A tryptophan on a loop between two strands was the most distinctive residue of this site, on the dinitrogenase iron-molybdenum cofactor biosynthesis domain-containing protein of Desulfofervidus auxilii. Arginines and aromatic residues flanked it, beside a partly hydrophobic helical surface. All structures and binding outcomes here were computed, and none was measured.

Target sequence: MVYYKKTIVGIPVFGNRVAPRFDCALKMLILEVENGKLLRQKEITLSWQNPLSIINQIRSMAVDVLICGAIPCFWMRVLTWHGIKIISWVSGEWQEVLNLFLKGKLVNGWPWHCQHRRRKRWGYKFN

Starting binder sequence: PSMLEYFDMEMIKYAEERDLPKLLKLFDRFMAAEPYVKEYEEDRYEDILVDFVLLITKLQDEQ

Predicted complex (target, then binder):
Amino acid sequence: MVYYKKTIVGIPVFGNRVAPRFDCALKMLILEVENGKLLRQKEITLSWQNPLSIINQIRSMAVDVLICGAIPCFWMRVLTWHGIKIISWVSGEWQEVLNLFLKGKLVNGWPWHCQHRRRKRWGYKFN
Amino acid sequence: PSMLEYFDMEMIKYAEERDLPKLLKLFDRFMAAEPYVKEYEEDRYEDILVDFVLLITKLQDEQ
């Protein structure tokens, strides 16, 4: 088992399936996993008022890994900067996807890259 | 300065001052400016948008 440590997994959903697009999902599952097993499950409603509401909502749930469908580069940049691992371009029923994740077999569905542009001044600003 | 240069400079100023209320007000105005961003400036707008969000969340964590 790859995930013996407690891990919080976020999965944006549409019904029982992974939402095709992260930025169009109304609901997200928050899944606590440990030792390859699902311990707790809850659902939150995503508030798409502005970028701050979404990032703060996801961070307040202590999400370690986001498993999602398509995701815009903006969200990839912001979420990864906050230390959230992203597995994207995933499709299917969320339970099947979670099982693949727990087995260490879930990979990005498309070889996708978003160039993480680092500006010198933001490093200075964060000191 | 251009519109984006203005927002970029003011964002840095308020972040350095640790003035979160002013930074949040500036952010609202920056988002409202999106319809006026030219196509050749879209990457620059996104870069500044990312910086706004990261600076705001960092300051919120400190307070």

The 63-residue minibinder initially bound mainly through helix 3, which laid nonpolar side chains against target L52, F74, V78, W81 and F126 and paired acidic ones with target arginines. Each variant was built on the running best, beginning with this design. Swaps always refer to binder residues.

## Variant 1: L55I/D61N

With L55I/D61N, predicted binding deteriorated versus the running best. On helix 3, L55 had packed against target F126, and D61 had formed a salt bridge with target R59. The variant could not be placed reliably on the target. Either the altered shape or the lost charge could have been responsible.

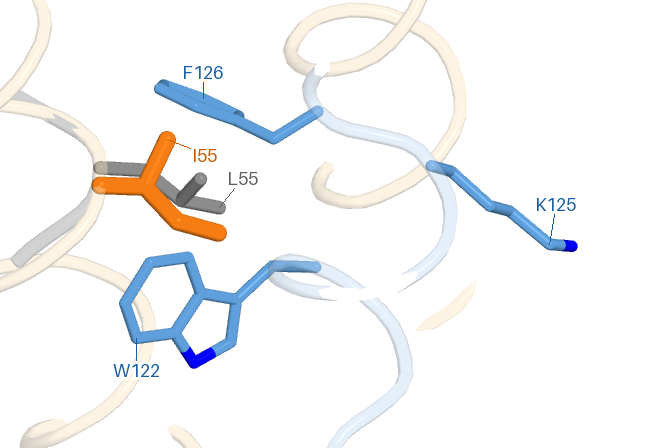
L55I with target W122, K125 and F126, showing the old side chain in gray, the new one in orange and target residues in blue. Throughout, dashed lines are the polar contacts of just the one model drawn; the text follows the consensus of the predictions, so the two can differ.

## Variant 2: K25A

Taken alone, the K25A variant was predicted to bind more tightly than the running best. Neither side chain at this helix 2 position held a target contact, but binder F27 gained packing on target P51, and binder D47 on target R117. Alanine favors helices, and removing a positive charge may suit an arginine-rich target. K25A was carried forward.

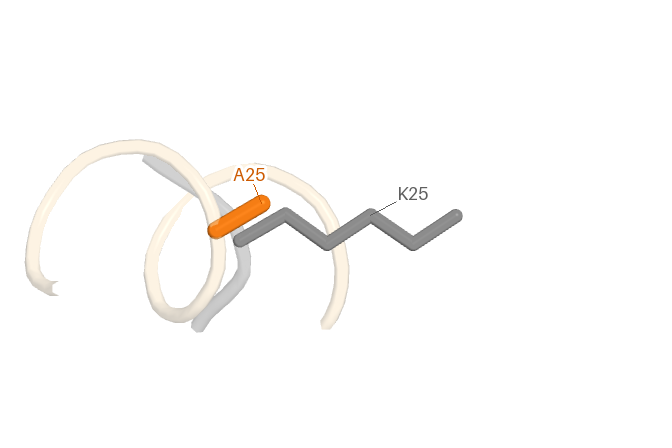
K25A, with no target residue near enough to draw.

## Variant 3: L55Y

Predicted affinity after L55Y stood about level with that of the running best. There, L55 lay against target W122, Y124 and F126, and tyrosine kept only the latter two. Binder D51 traded W122 for Y124, while binder L54 reached F126. These gains and losses apparently balanced, and leucine was retained.

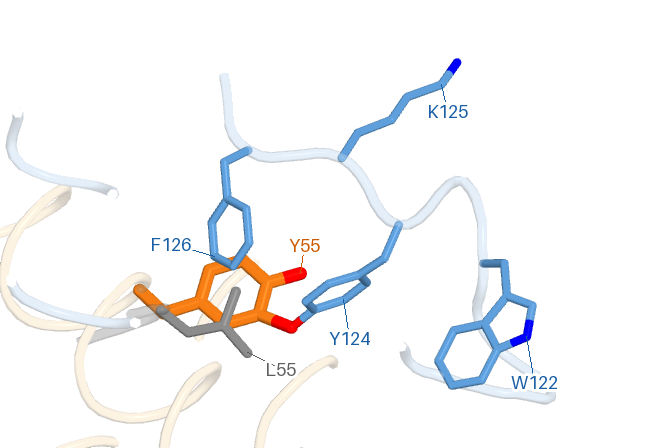
L55Y with target W122, Y124, K125 and F126.

## Variant 4: E16K

E16K was a probable impairment to modelled binding. E16, on helix 1, had rested against target Y124, whereas lysine only grazed target F126. The salt bridge from binder E46 to target R77 also disappeared. Reversing the charge near a basic stretch of the target was plausibly unfavorable.

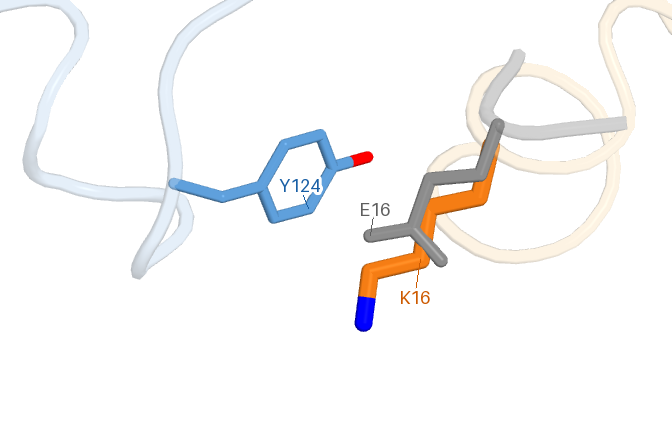
E16K beside target Y124.

## Variant 5: L54A/L59D

With L54A/L59D, predicted binding deteriorated sharply, and no dependable pose emerged. L54 had packed on target V78 and W81, while L59 had no stable target contact. Alanine may have left a hydrophobic gap, or aspartate may have destabilized helix 3. The paired swaps could not separate these explanations.

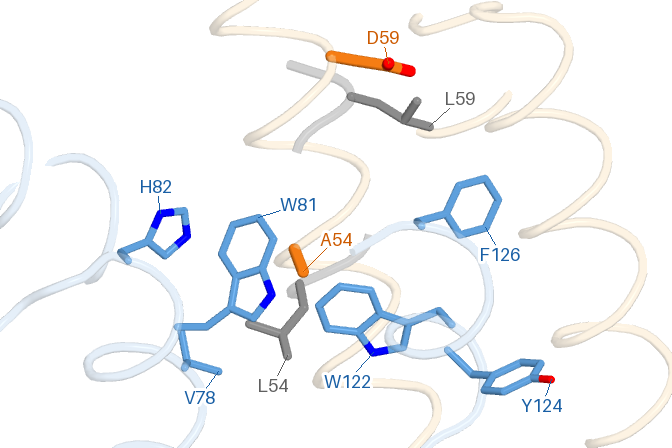
L54A/L59D with target V78, W81, H82, W122, Y124 and F126.

## Variant 6: Q60K

The Q60K variant was expected to bind less tightly than the running best. Q60, late in helix 3, had hydrogen-bonded to target N56, and lysine found no lasting partner. Binder T57 gained packing on target H82, but binder E46 lost its bridge to target R77 and binder D47 left target R117. Glutamine's amide probably suited the asparagine better.

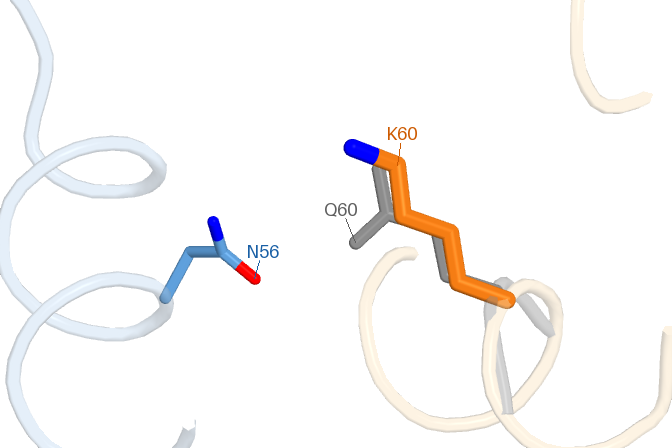
Q60K beside target N56.

## Variant 7: F30I

Computed affinity after F30I stood above that of the running best. Neither residue at this helix 2 position engaged the target, and binder D51 lost its salt bridge to target R121 and its hydrogen bond to target W122. The contacts therefore did not explain the gain. F30I joined K25A in the running best.

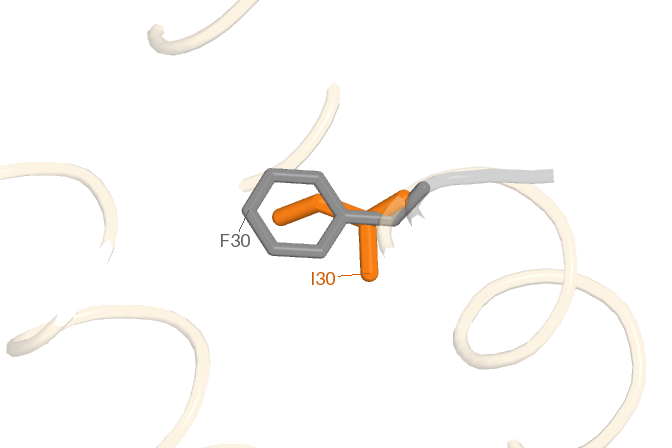
F30I, with no target residue close enough to show.

## Variant 8: L54I

L54I was a probable improvement in predicted binding. Leucine had touched target V78 and W81, whereas isoleucine packed on W81 alone, and binder D51 recovered its hydrogen bond to target W122. A differently branched side chain of the same size may have seated helix 3 better. The swap was kept.

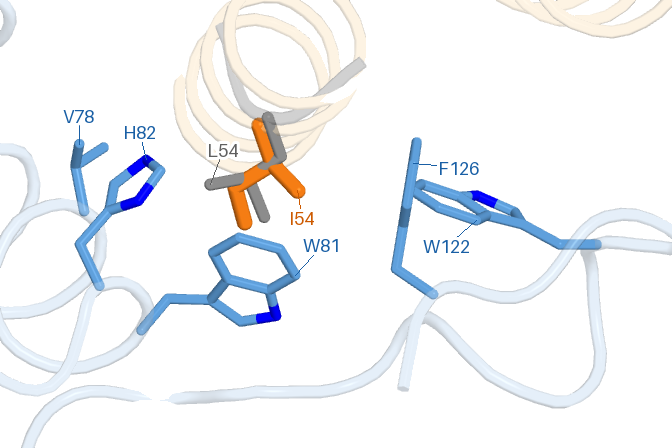
L54I among target V78, W81, H82, W122 and F126.

## Variant 9: M11Y

With M11Y, modelled binding fell below the running best. Neither side chain on helix 1 contacted the target steadily, yet the pose shifted. Binder V53 gained target I55, while binder D8 lost its bridge to target R121 and binder D51 parted from target W122. The rigid ring may have disturbed the packing of helix 1.

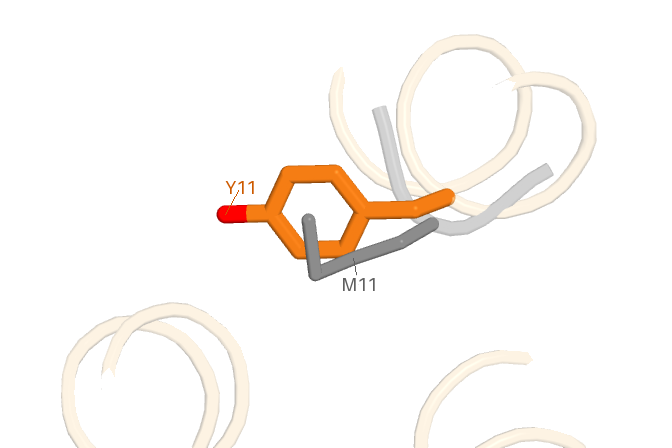
M11Y, with the old binder laid onto the new pose and no target residue in drawing range.

## Variant 10: E16R

The E16R variant was predicted to bind less tightly than the running best. Glutamate's packing against target Y124 vanished, and arginine established nothing in its place. As with lysine, a positive charge here seemed poorly matched to the basic target.

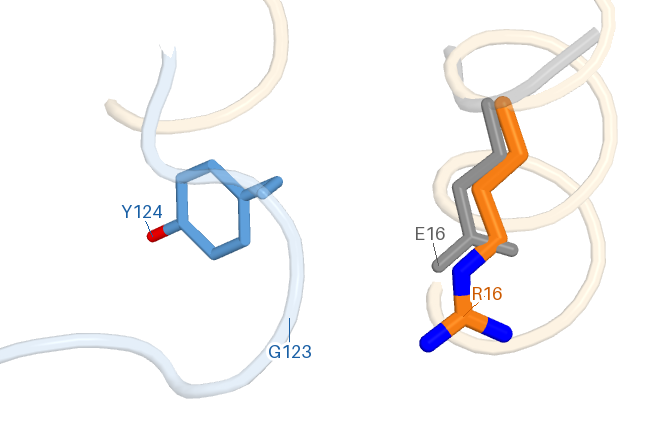
E16R near target G123 and Y124.

## Variant 11: I12A

Predicted affinity after I12A stood far below that of the running best. Neither isoleucine nor alanine at this helix 1 position made a persistent target contact, so the contacts left the drop unexplained.

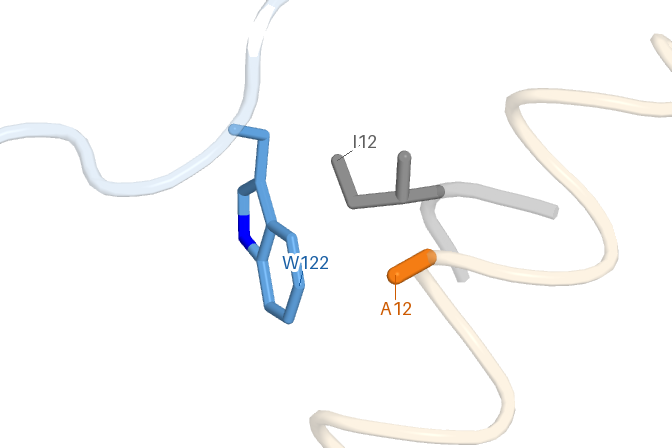
I12A near target W122.

## Variant 12: Y6E

Y6E brought a large impairment in computed binding. Position 6, early in helix 1, had no regular target partner before or after, though binder D51 lost its hydrogen bond to target W122. Tyrosine may have supported the binder's fold in a way that charged glutamate could not.

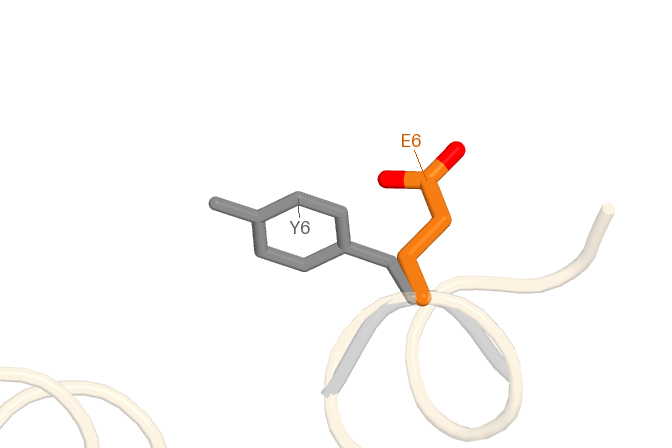
Y6E, with the old binder laid onto the new pose and no target residue near enough to draw.

## Variant 13: D47Q/K58I

With D47Q/K58I, predicted binding deteriorated steeply. On helix 3, the salt bridge from D47 to target R77 gave way to hydrogen bonds with R77 and the backbone of target R117. I58 kept lysine's packing on target F126 and added target W81, while binder L55 gained target W122. The added contacts may not have offset the lost charge pair, but neither swap was tested alone.

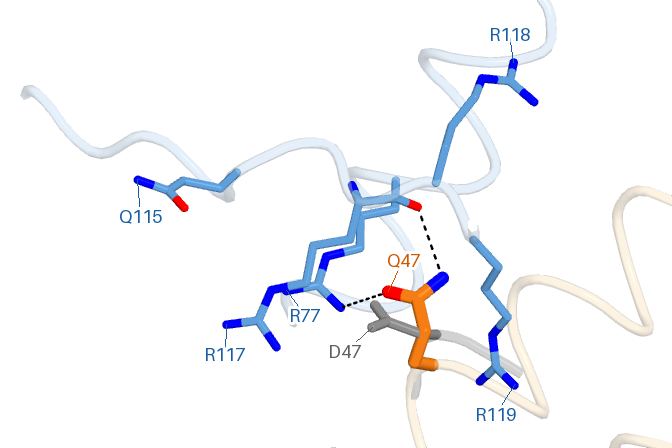
D47Q with target R77, Q115, R117, R118 and R119.

## Variant 14: Q60T

The Q60T variant was expected to bind far less tightly than the running best. The shorter threonine made no bond to target N56, and binder D51 lost its hold on target W122. Both replacements of Q60 thus broke the N56 hydrogen bond, suggesting that glutamine's length and amide mattered.

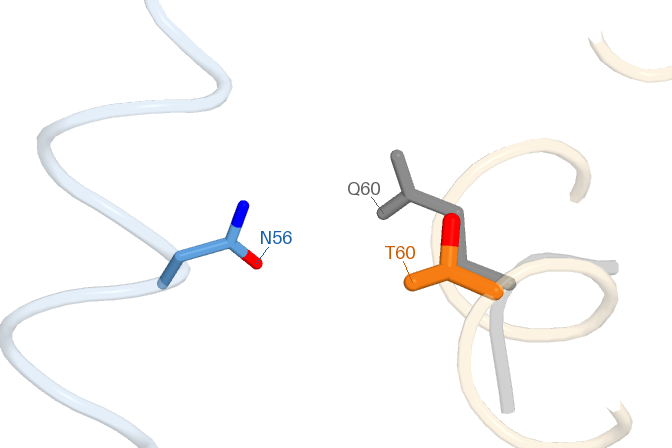
Q60T beside target N56.

## Variant 15: I12A/D28N

Modelled affinity after I12A/D28N stood above that of the running best. Unlike isoleucine, A12 packed on target W122, as binder M11 and A15 now did. Binder D51 moved from W122 to target F126, which binder L55 released. Position 28, on helix 2, had no steady target contact with either side chain.

I12A alone had fared far worse on the same background, so alanine's fit against the tryptophan evidently depended on D28N. The contacts did not show how, and D28N was never tested by itself. Both swaps were carried forward.

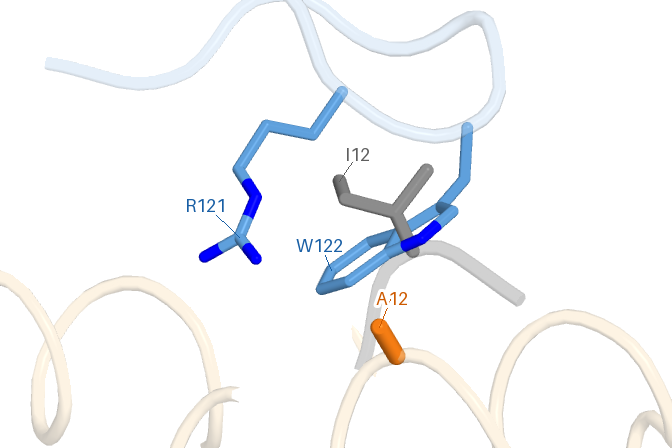
I12A with target R121 and W122.

## Variant 16: E16R

On the updated background, E16R was a probable impairment to predicted binding. E16 had only brushed target W122, and arginine held no contact. The pose shifted, separating binder M11 and A12 from W122 and binder D8 from target R121. Charge repulsion was again a plausible cause.

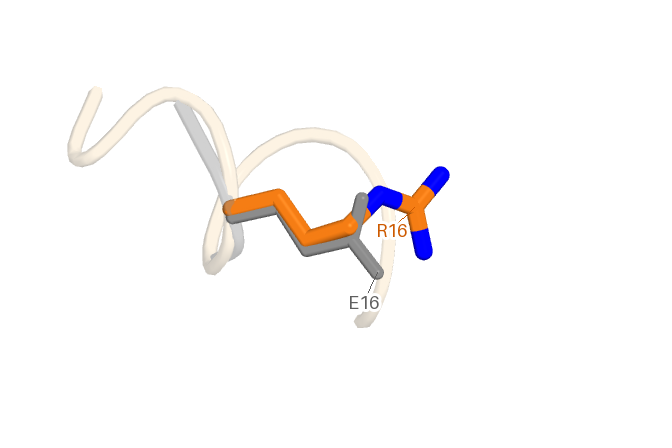
E16R, with the old binder laid onto the new pose and no target residue close enough to show.

## Variant 17: P21A

With P21A, computed binding declined versus the running best. Neither residue on helix 2 engaged the target, but binder A12 lost target W122, and binder K58 and E62 lost target Y124. Proline near the start of this helix may have helped fix the arrangement of the bundle.

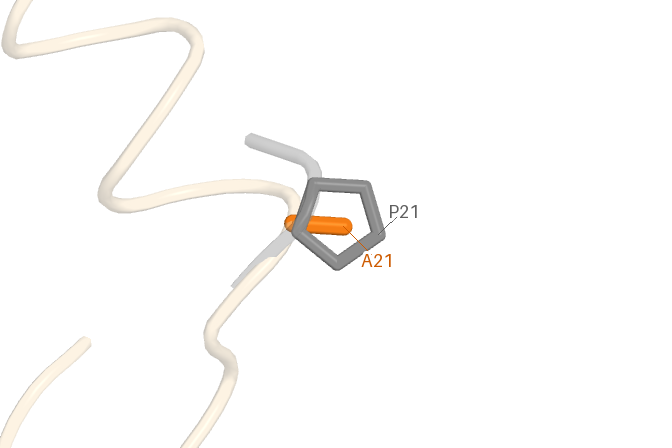
P21A, with no target residue in drawing range.

## Variant 18: I56V

The I56V variant was predicted to bind much less tightly than the running best. Valine on helix 3 still packed against target L52, but the pose moved, and binder M11, A12 and A15 all left target W122. Isoleucine's extra carbon may have helped set the binder's angle on the target.

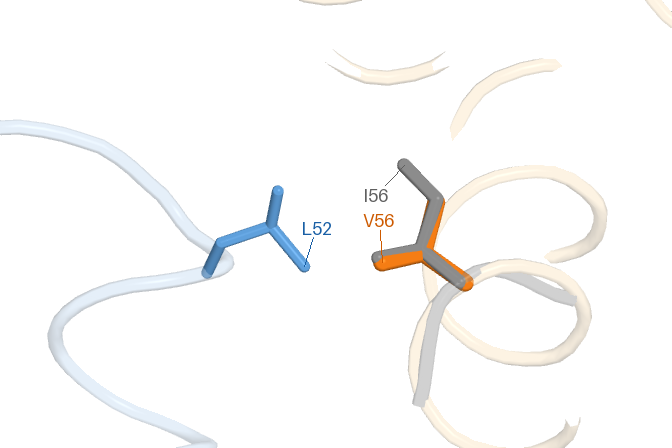
I56V beside target L52, with the old binder laid onto the new pose.

## The final design

The best design was variant 15, carrying I12A/K25A/D28N/F30I/L54I. Its predicted binding was far better than that of the start, and its modelled interface was confident.

Final binder sequence: PSMLEYFDMEMAKYAEERDLPKLLALFNRIMAAEPYVKEYEEDRYEDILVDFVILITKLQDEQ

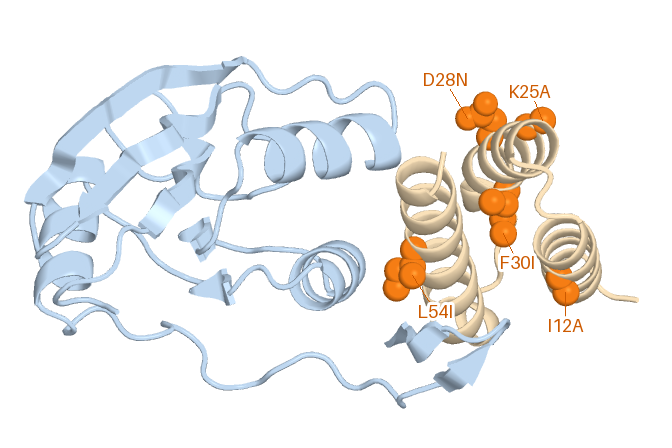
The final complex, with the target in pale blue, the binder in pale orange and side chains that differ from the start as orange spheres.

## What the target wants

The predictions favored a hydrophobic face on helix 3. Binder L49, V50 and V53 covered target F74, binder V53 and I56 joined F27 against target L52, and binder I54 met target W81 and F126. Isoleucine was preferred to leucine at 54 and to valine at 56. Target W122 lay against binder M11, A12, A15 and L55, although alanine at 12 was favored only together with N28.

Around this core, the favored design matched target arginines with acids: E46 and D47 with R77, D8 with R121, D51 with R119 and R121, and D61 with R59. Binder Q60, T57 and E62 hydrogen-bonded to target N56, H82 and Y124, respectively. Of these polar positions, only 60 was varied alone, and it favored glutamine.

The predictions argued against a positive charge at binder position 16, tyrosine at 11, and the swaps Y6E and P21A. Paired swaps that removed D47, D61 or the bulk at 54 also fared poorly. Away from the interface, A25 and I30 were favored, suggesting that residues supporting the binder's helices mattered alongside those touching the target.